Substitutions in a minibinder against an Oscillospiraceae thioesterase

The target was a thioesterase superfamily protein from Oscillospiraceae.

Target sequence: MEQENRSYTATEEVTPEKTAKAVGSGELEVYATPAMLALMEQAAAACLAPLLKEGETSVGAQIGSTHLSPSPLGATVRATATLLSFDGRTARFAVTAEDDFGKIGEGEHTRAVVGAQRFLQRMREKKPL

Starting binder sequence: SMSFFSFMARLFEGIGKGPDYEAHARELRRYFRENEGNMSSDERETARRTLRWLERKAEEAAQ

Predicted starting complex, target first:
């Protein structure tokens, strides 16, 4: 029997606020690399969520990707996260992205499992104003 | 020589500003001809799909 890794695909359109120009990562009105990374992270979080215990959540700890091809304003982009390993504390993913013109990104991502209430309490203790 | 990413980004921005699809197709054909040997298989596929799309848009505009 073949085993298949768990995966999840998140989809978005390249709106003006998701362009390099709008996010300040470049001057051109094309899909921003940070936006692609955010969609990849969204896919990974959704992929992992059903495996978490009540009261747990995950936070991104590392992401790395190459942005292989730009996408124009109005394009539909799909990011797929595939779970490679998970030991209950750390999850590692392969991440890819594509648009209707082909592959636009590939890389890897790591998420850490935390207790949601405890994590937020620690953040409040660190957050002066 | 301009990288594939940079060329395509400027091409797509140009399409949004002035949809002379045949002119954009000519630019892409030239880039592909001049750079094909240094392009990855993924880049070549993206270029081919984009060119087909531009050619279709140019035909529609000519009707």

All structures, and every gain, loss or lack of change in affinity described here, were computed rather than measured.

The first design combined A9->R, R10->N and E13->R in the binder's first helix. Predicted affinity decreased sharply, and the binder could not be placed reliably on the target. In the starting design, A9 had rested against target P70 and E13 against target L28, while R10 only grazed L28. A long, charged arginine may not have fitted the space alanine occupied, although the substitutions could not be separated here.

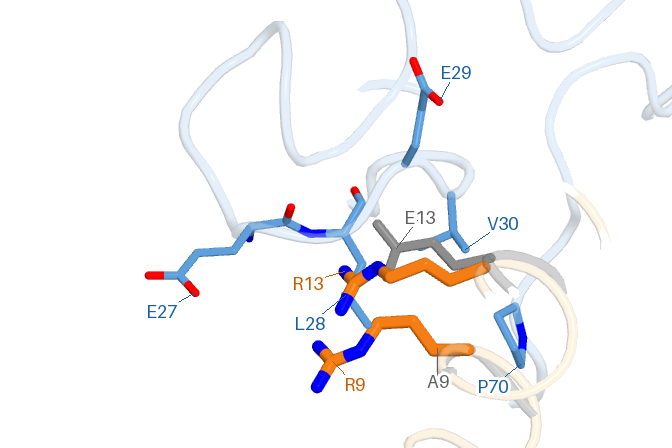
A9->R and E13->R overlaid on the starting pose near target L28, E29, V30 and P70, with old side chains in gray, new ones in orange and target residues in blue. Throughout, dashed lines are the polar contacts of just the one model drawn; the text counts only contacts that most of the models share.

With S6->D, T46->N and T50->A, predicted affinity increased, and this became the best design so far. In the binder's third helix, T46 had touched target F101 and hydrogen bonded to its backbone. N46 instead lay against target G102 and hydrogen bonded to S69 and the backbone of K103, a role suited to an amide that can both donate and accept. A50 settled against F101, which T50 had only brushed, and binder F12 gained contact with target S71. Position 6 made no lasting target contact with either side chain. The changes in the third helix offered a plausible explanation, but none was isolated.

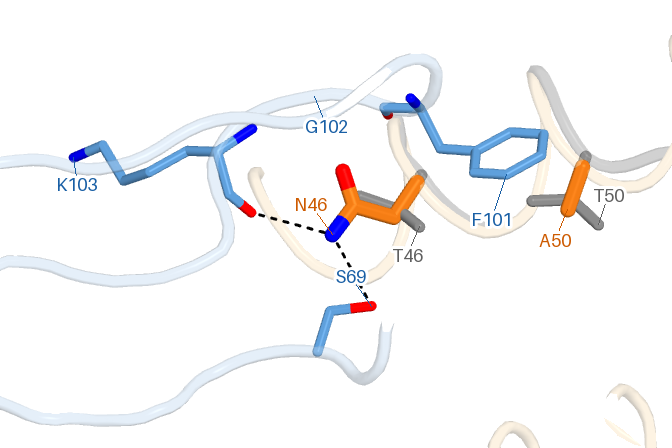
T46->N and T50->A beside target S69, F101, G102 and K103.

Lengthening the new amide with N46->Q decreased predicted affinity. Glutamine kept the hydrogen bond to target S69 but lost the G102 contact and the bond to the K103 backbone. Binder W53 gained contacts with target P72 and D100, while binder F5, A9 and D42 lost theirs with H67, V30 and K103, respectively. The extra methylene probably put the amide out of register with the target backbone. N46 was retained.

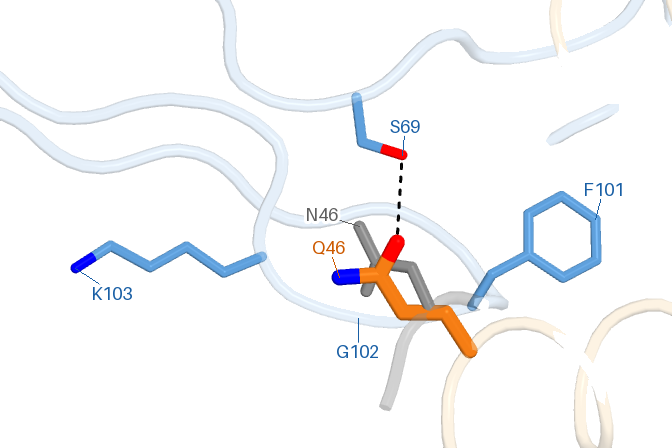
N46->Q with target S69, F101, G102 and K103.

The substitution D42->K produced a large decrease in predicted affinity and left the binding mode uncertain. D42, in the binder's third helix, had lain against target K103 and formed a salt bridge with it. Reversing the charge would bring two lysines together, so repulsion was a likely cause, and the aspartate was kept.

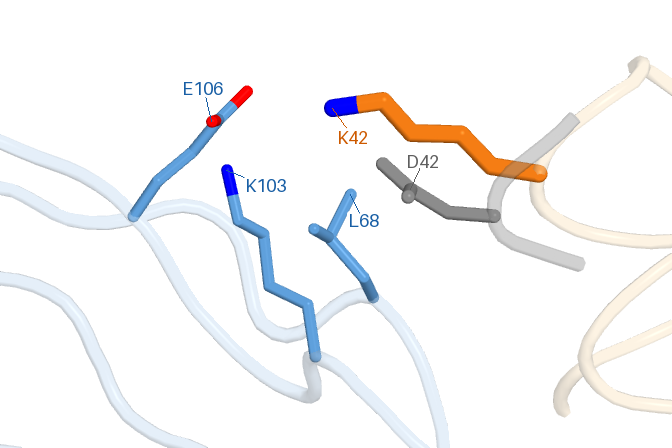
D42->K near target L68, K103 and E106.

When A9->R was made alone, predicted affinity again decreased steeply, and no dependable complex was obtained. In the best design so far, the methyl group of binder A9 sat against target V30 and P70. This nonpolar patch presumably had neither room for arginine nor a partner for its charge. The substitution could by itself have accounted for the first design's outcome.

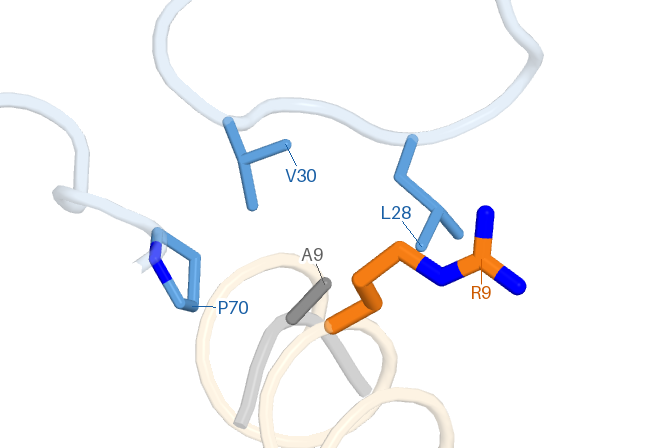
A9->R facing target L28, V30 and P70.

The next design paired F5->M with F12->Y and showed a large decrease in predicted affinity, with no well-defined placement. Both phenylalanines belonged to the binder's first helix: F5 covered target H67, L68, S69 and P70, and F12 met P70, S71, P72 and F101. Methionine gave up a flat ring, while tyrosine brought a hydroxyl into largely nonpolar surroundings. Either could have been responsible, and neither was kept.

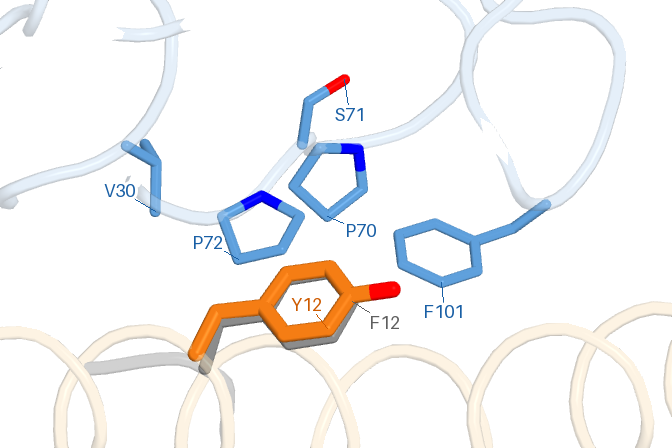
F12->Y among target V30, P70, S71, P72 and F101.

Predicted affinity increased with R49->N, which was carried forward. In the binder's third helix, R49 had touched target F101 and hydrogen bonded to the backbone of D100. N49 kept the F101 contact and bonded to the backbone of F101 itself. Binder N46 gained a bond to the target G102 backbone but lost the one to S69, and binder F12 lost contact with S71. Short amides appeared to suit this stretch of target backbone, perhaps because they sacrifice less flexibility on binding than arginine does.

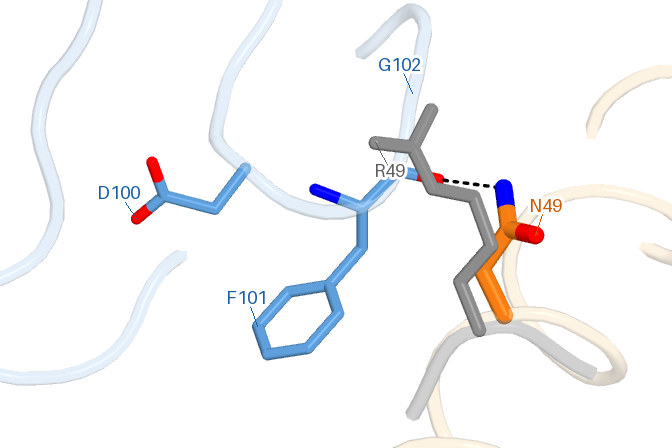
R49->N alongside target D100, F101 and G102.

Introducing F12->Q decreased predicted affinity greatly, and the modelled complex became unreliable. The ring of binder F12 had contacted target P70, P72 and F101. Proline and phenylalanine rings pair well with an aromatic face, and a flexible, polar glutamine was probably a poor replacement. F12 stayed in place.

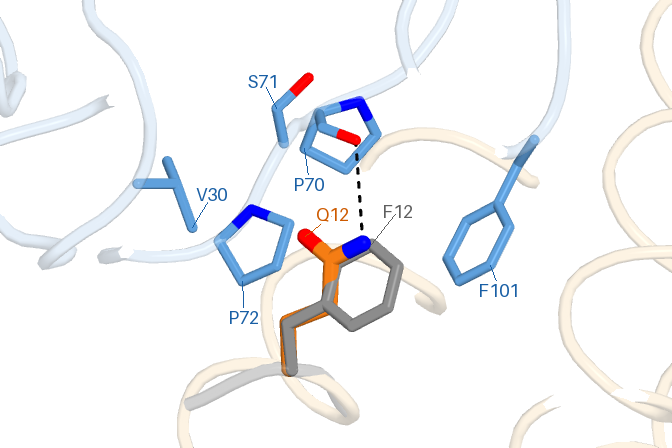
F12->Q with target V30, P70, S71, P72 and F101.

A design carrying F12->V, E13->H and N46->V also suffered a large decrease in predicted affinity and had no clear binding mode. Valine at binder position 12 was much smaller than the ring that had spanned target P70, P72 and F101. Histidine replaced a glutamate that had touched target L28 and hydrogen bonded to the E29 backbone. The side chain of V46 could not reproduce the bonds from N46 to the backbone of target G102 and K103. The loss could not be assigned to any one substitution.

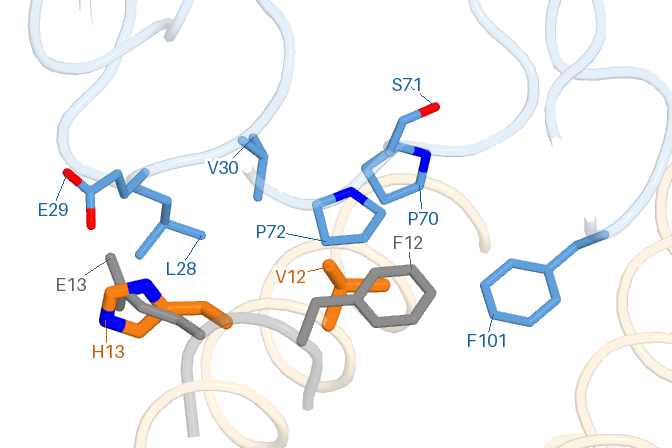
F12->V and E13->H near target L28, E29, P70, P72 and F101.

For N46->L, the decrease in predicted affinity was large. Leucine made contact with target F101, G102 and K103, but the hydrogen bonds to the G102 and K103 backbone disappeared, as did the contact between binder F4 and target S69. Because leucine is close to asparagine in size, the result suggested that covering this backbone with a nonpolar group, without satisfying its polar atoms, was costly.

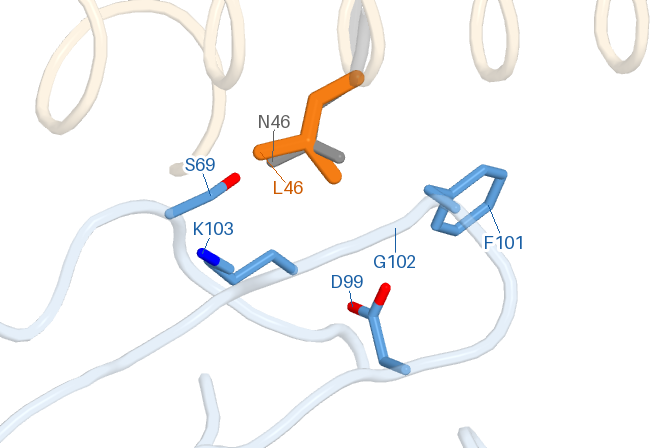
N46->L beside target S69, F101, G102 and K103.

Near the start of the binder's first helix, F4->M decreased predicted affinity. F4 had leaned on target S69, whereas methionine made no persistent target contact. Binder N46 regained its hydrogen bond to S69, but binder D42 no longer nestled against target K103. The rigid ring may have helped seat this end of the helix, and it was retained.

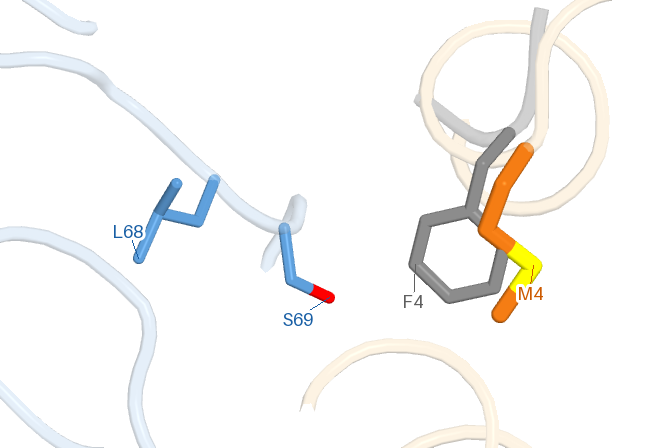
F4->M next to target L68 and S69.

Together, E13->A, E43->A and N46->T left predicted affinity essentially unchanged, and the best design so far stood. A13 still touched target L28 but lacked the hydrogen bond to the E29 backbone. A43 lost the glutamate's marginal contact with target L68, and T46 only skimmed S69 and F101 through K103. Binder F12 gained contact with target S71, while F4 lost S69 and D42 lost both its contact and its salt bridge with K103. The contacts did not explain why these losses were tolerated. A small, polar threonine may have avoided the penalties of glutamine and leucine, or the other substitutions may have compensated.

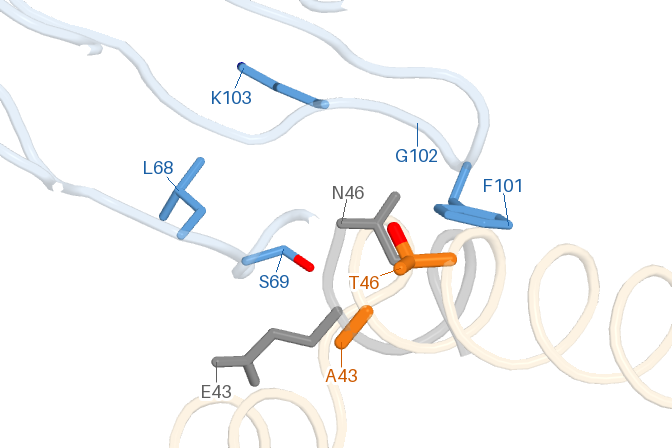
N46->T and E43->A near target L68, S69, F101, G102 and K103.

The substitution F12->L caused predicted affinity to decrease sharply. Leucine touched target P70, S71 and P72 but did not reach F101. Binder N46 lost its contact and backbone bond with target G102 while bonding to S69, and binder F4 lost contact with S69. Hydrophobicity alone thus seemed insufficient at position 12, where phenylalanine linked the target's prolines to F101.

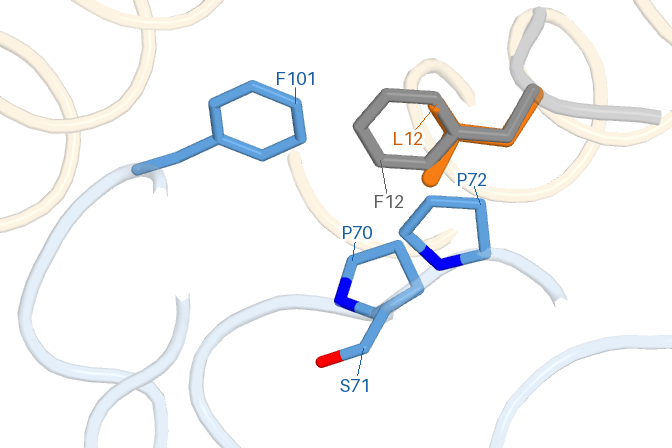
F12->L against target P70, S71, P72 and F101.

Shortening an acidic side chain with E13->D increased predicted affinity and gave a new best design so far. Like the glutamate, binder D13 touched target L28 and hydrogen bonded to the backbone of E29. The only added contact was between binder F12 and target S71. Aspartate may have held the same interactions with less conformational freedom to lose, although the contacts alone did not establish this.

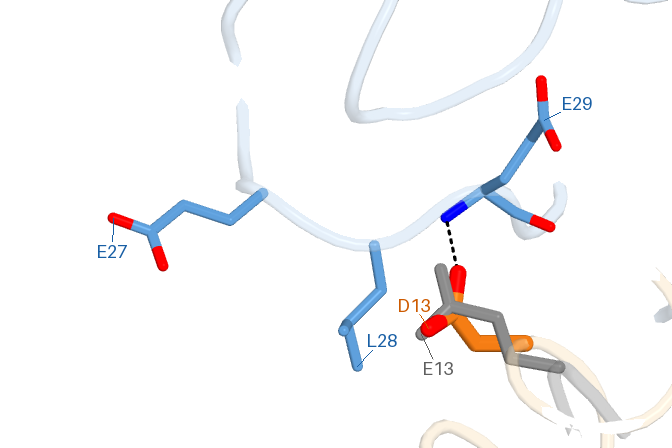
E13->D by target E27, L28 and E29.

Predicted affinity increased again with N38->S and E45->R, and both were carried forward. Position 38, in the binder's second helix, had no regular target contact before or after. Position 45, in the third, only grazed target F101 as either glutamate or arginine. The contacts therefore explained neither the gain nor which substitution produced it.

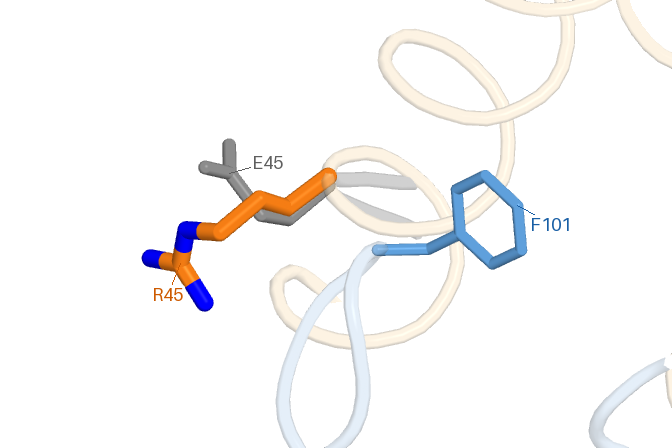
E45->R near target F101.

Combining F5->L and F12->M led to a large decrease in predicted affinity. Where binder F5 had covered target H67 through P70, leucine only brushed L68 and P70. M12 kept P70, P72 and F101 but lost S71. Binder A9 lost contact with target P70, binder K17 its salt bridge with target E29, and binder N46 its bond to the target G102 backbone. New contacts from binder I15 to target P72, and from binder W53 to P72 and D100, did not compensate. Removing both rings probably unsettled the first helix's fit, though their separate contributions were unresolved.

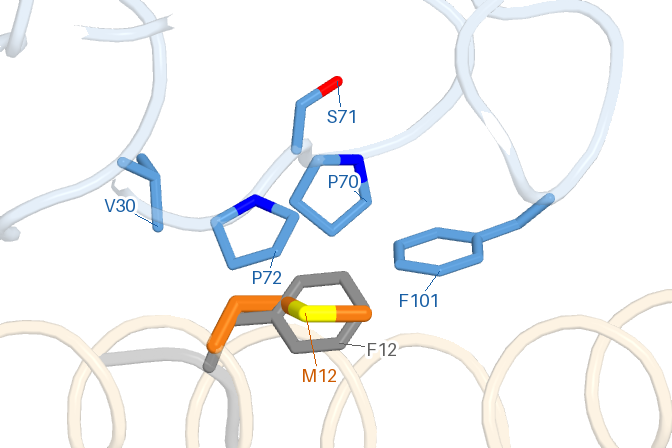
F12->M amid target V30, P70, S71, P72 and F101.

With I15->P and F32->Y, predicted affinity decreased. Neither position 15, in the loop after the binder's first helix, nor position 32, in its second helix, contacted the target consistently before or after. Binder K17 nevertheless lost its salt bridge with target E29, while binder D42 formed one with target K103. Proline may have reshaped the loop carrying K17. Neither substitution was kept.

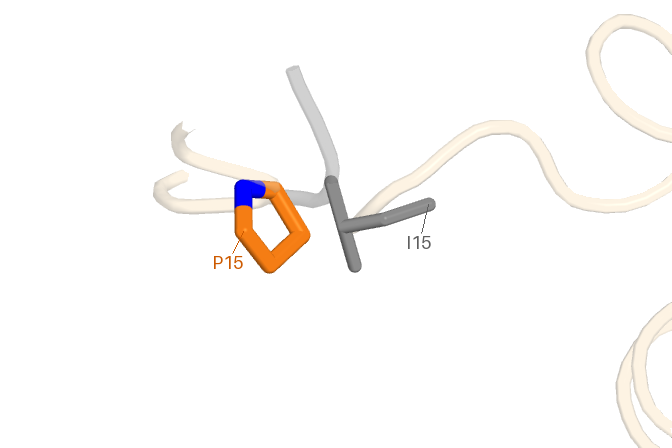
I15->P, with no target residue close enough to be drawn.

On its own, I15->P decreased predicted affinity by a large margin. Proline again made no lasting target contact, and the same exchange occurred: binder K17 lost its salt bridge with target E29, and binder D42 gained one with K103. This supported an indirect effect, since proline restricts the backbone and removes an amide hydrogen. The contacts did not show why the decrease was milder alongside F32->Y.

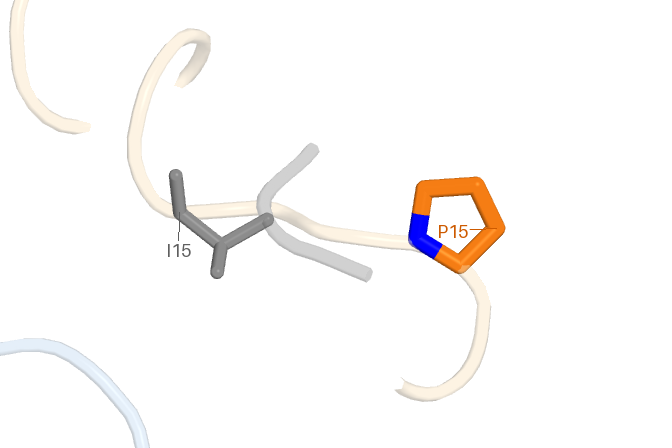
I15->P with the earlier binder overlaid on the new pose and no target residue near enough to be drawn.

The best design overall carried S6->D, E13->D, N38->S, E45->R, T46->N, R49->N and T50->A. Its predicted affinity was far higher than that of the starting design, and its interface was modelled with confidence.

Final binder sequence: SMSFFDFMARLFDGIGKGPDYEAHARELRRYFRENEGSMSSDERRNARNALRWLERKAEEAAQ

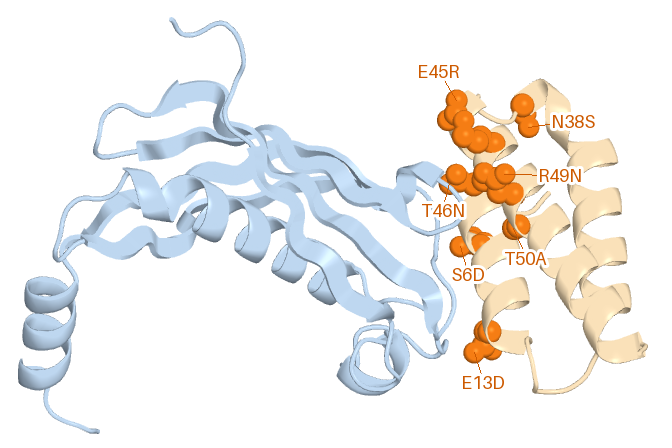
The whole final complex, with the target in pale blue, the binder in pale orange and side chains that differ from the start as orange spheres.

Overall, the predictions favored a binder that covered target P70, P72 and F101 with nonpolar side chains and offered short polar ones to the nearby backbone. In the binder's first helix, this meant phenylalanine at position 12, a small residue at position 9, and retention of F4 and F5, although F5 was never changed alone. M8 also lay against target P70. D13 was preferred to glutamate at target L28 and the E29 backbone, despite the like charge nearby, and binder K17 paired with E29. In the third helix, the favored arrangement placed N46 at target S69 and the G102 and K103 backbone, N49 at the F101 backbone, and A50 and W53 against F101. D42 lay beside target K103, though their salt bridge was absent from the final model and appeared dispensable. The predictions disfavored arginine at binder position 9, glutamine or leucine at 12 and 46, methionine at 4, lysine at 42 and proline at 15.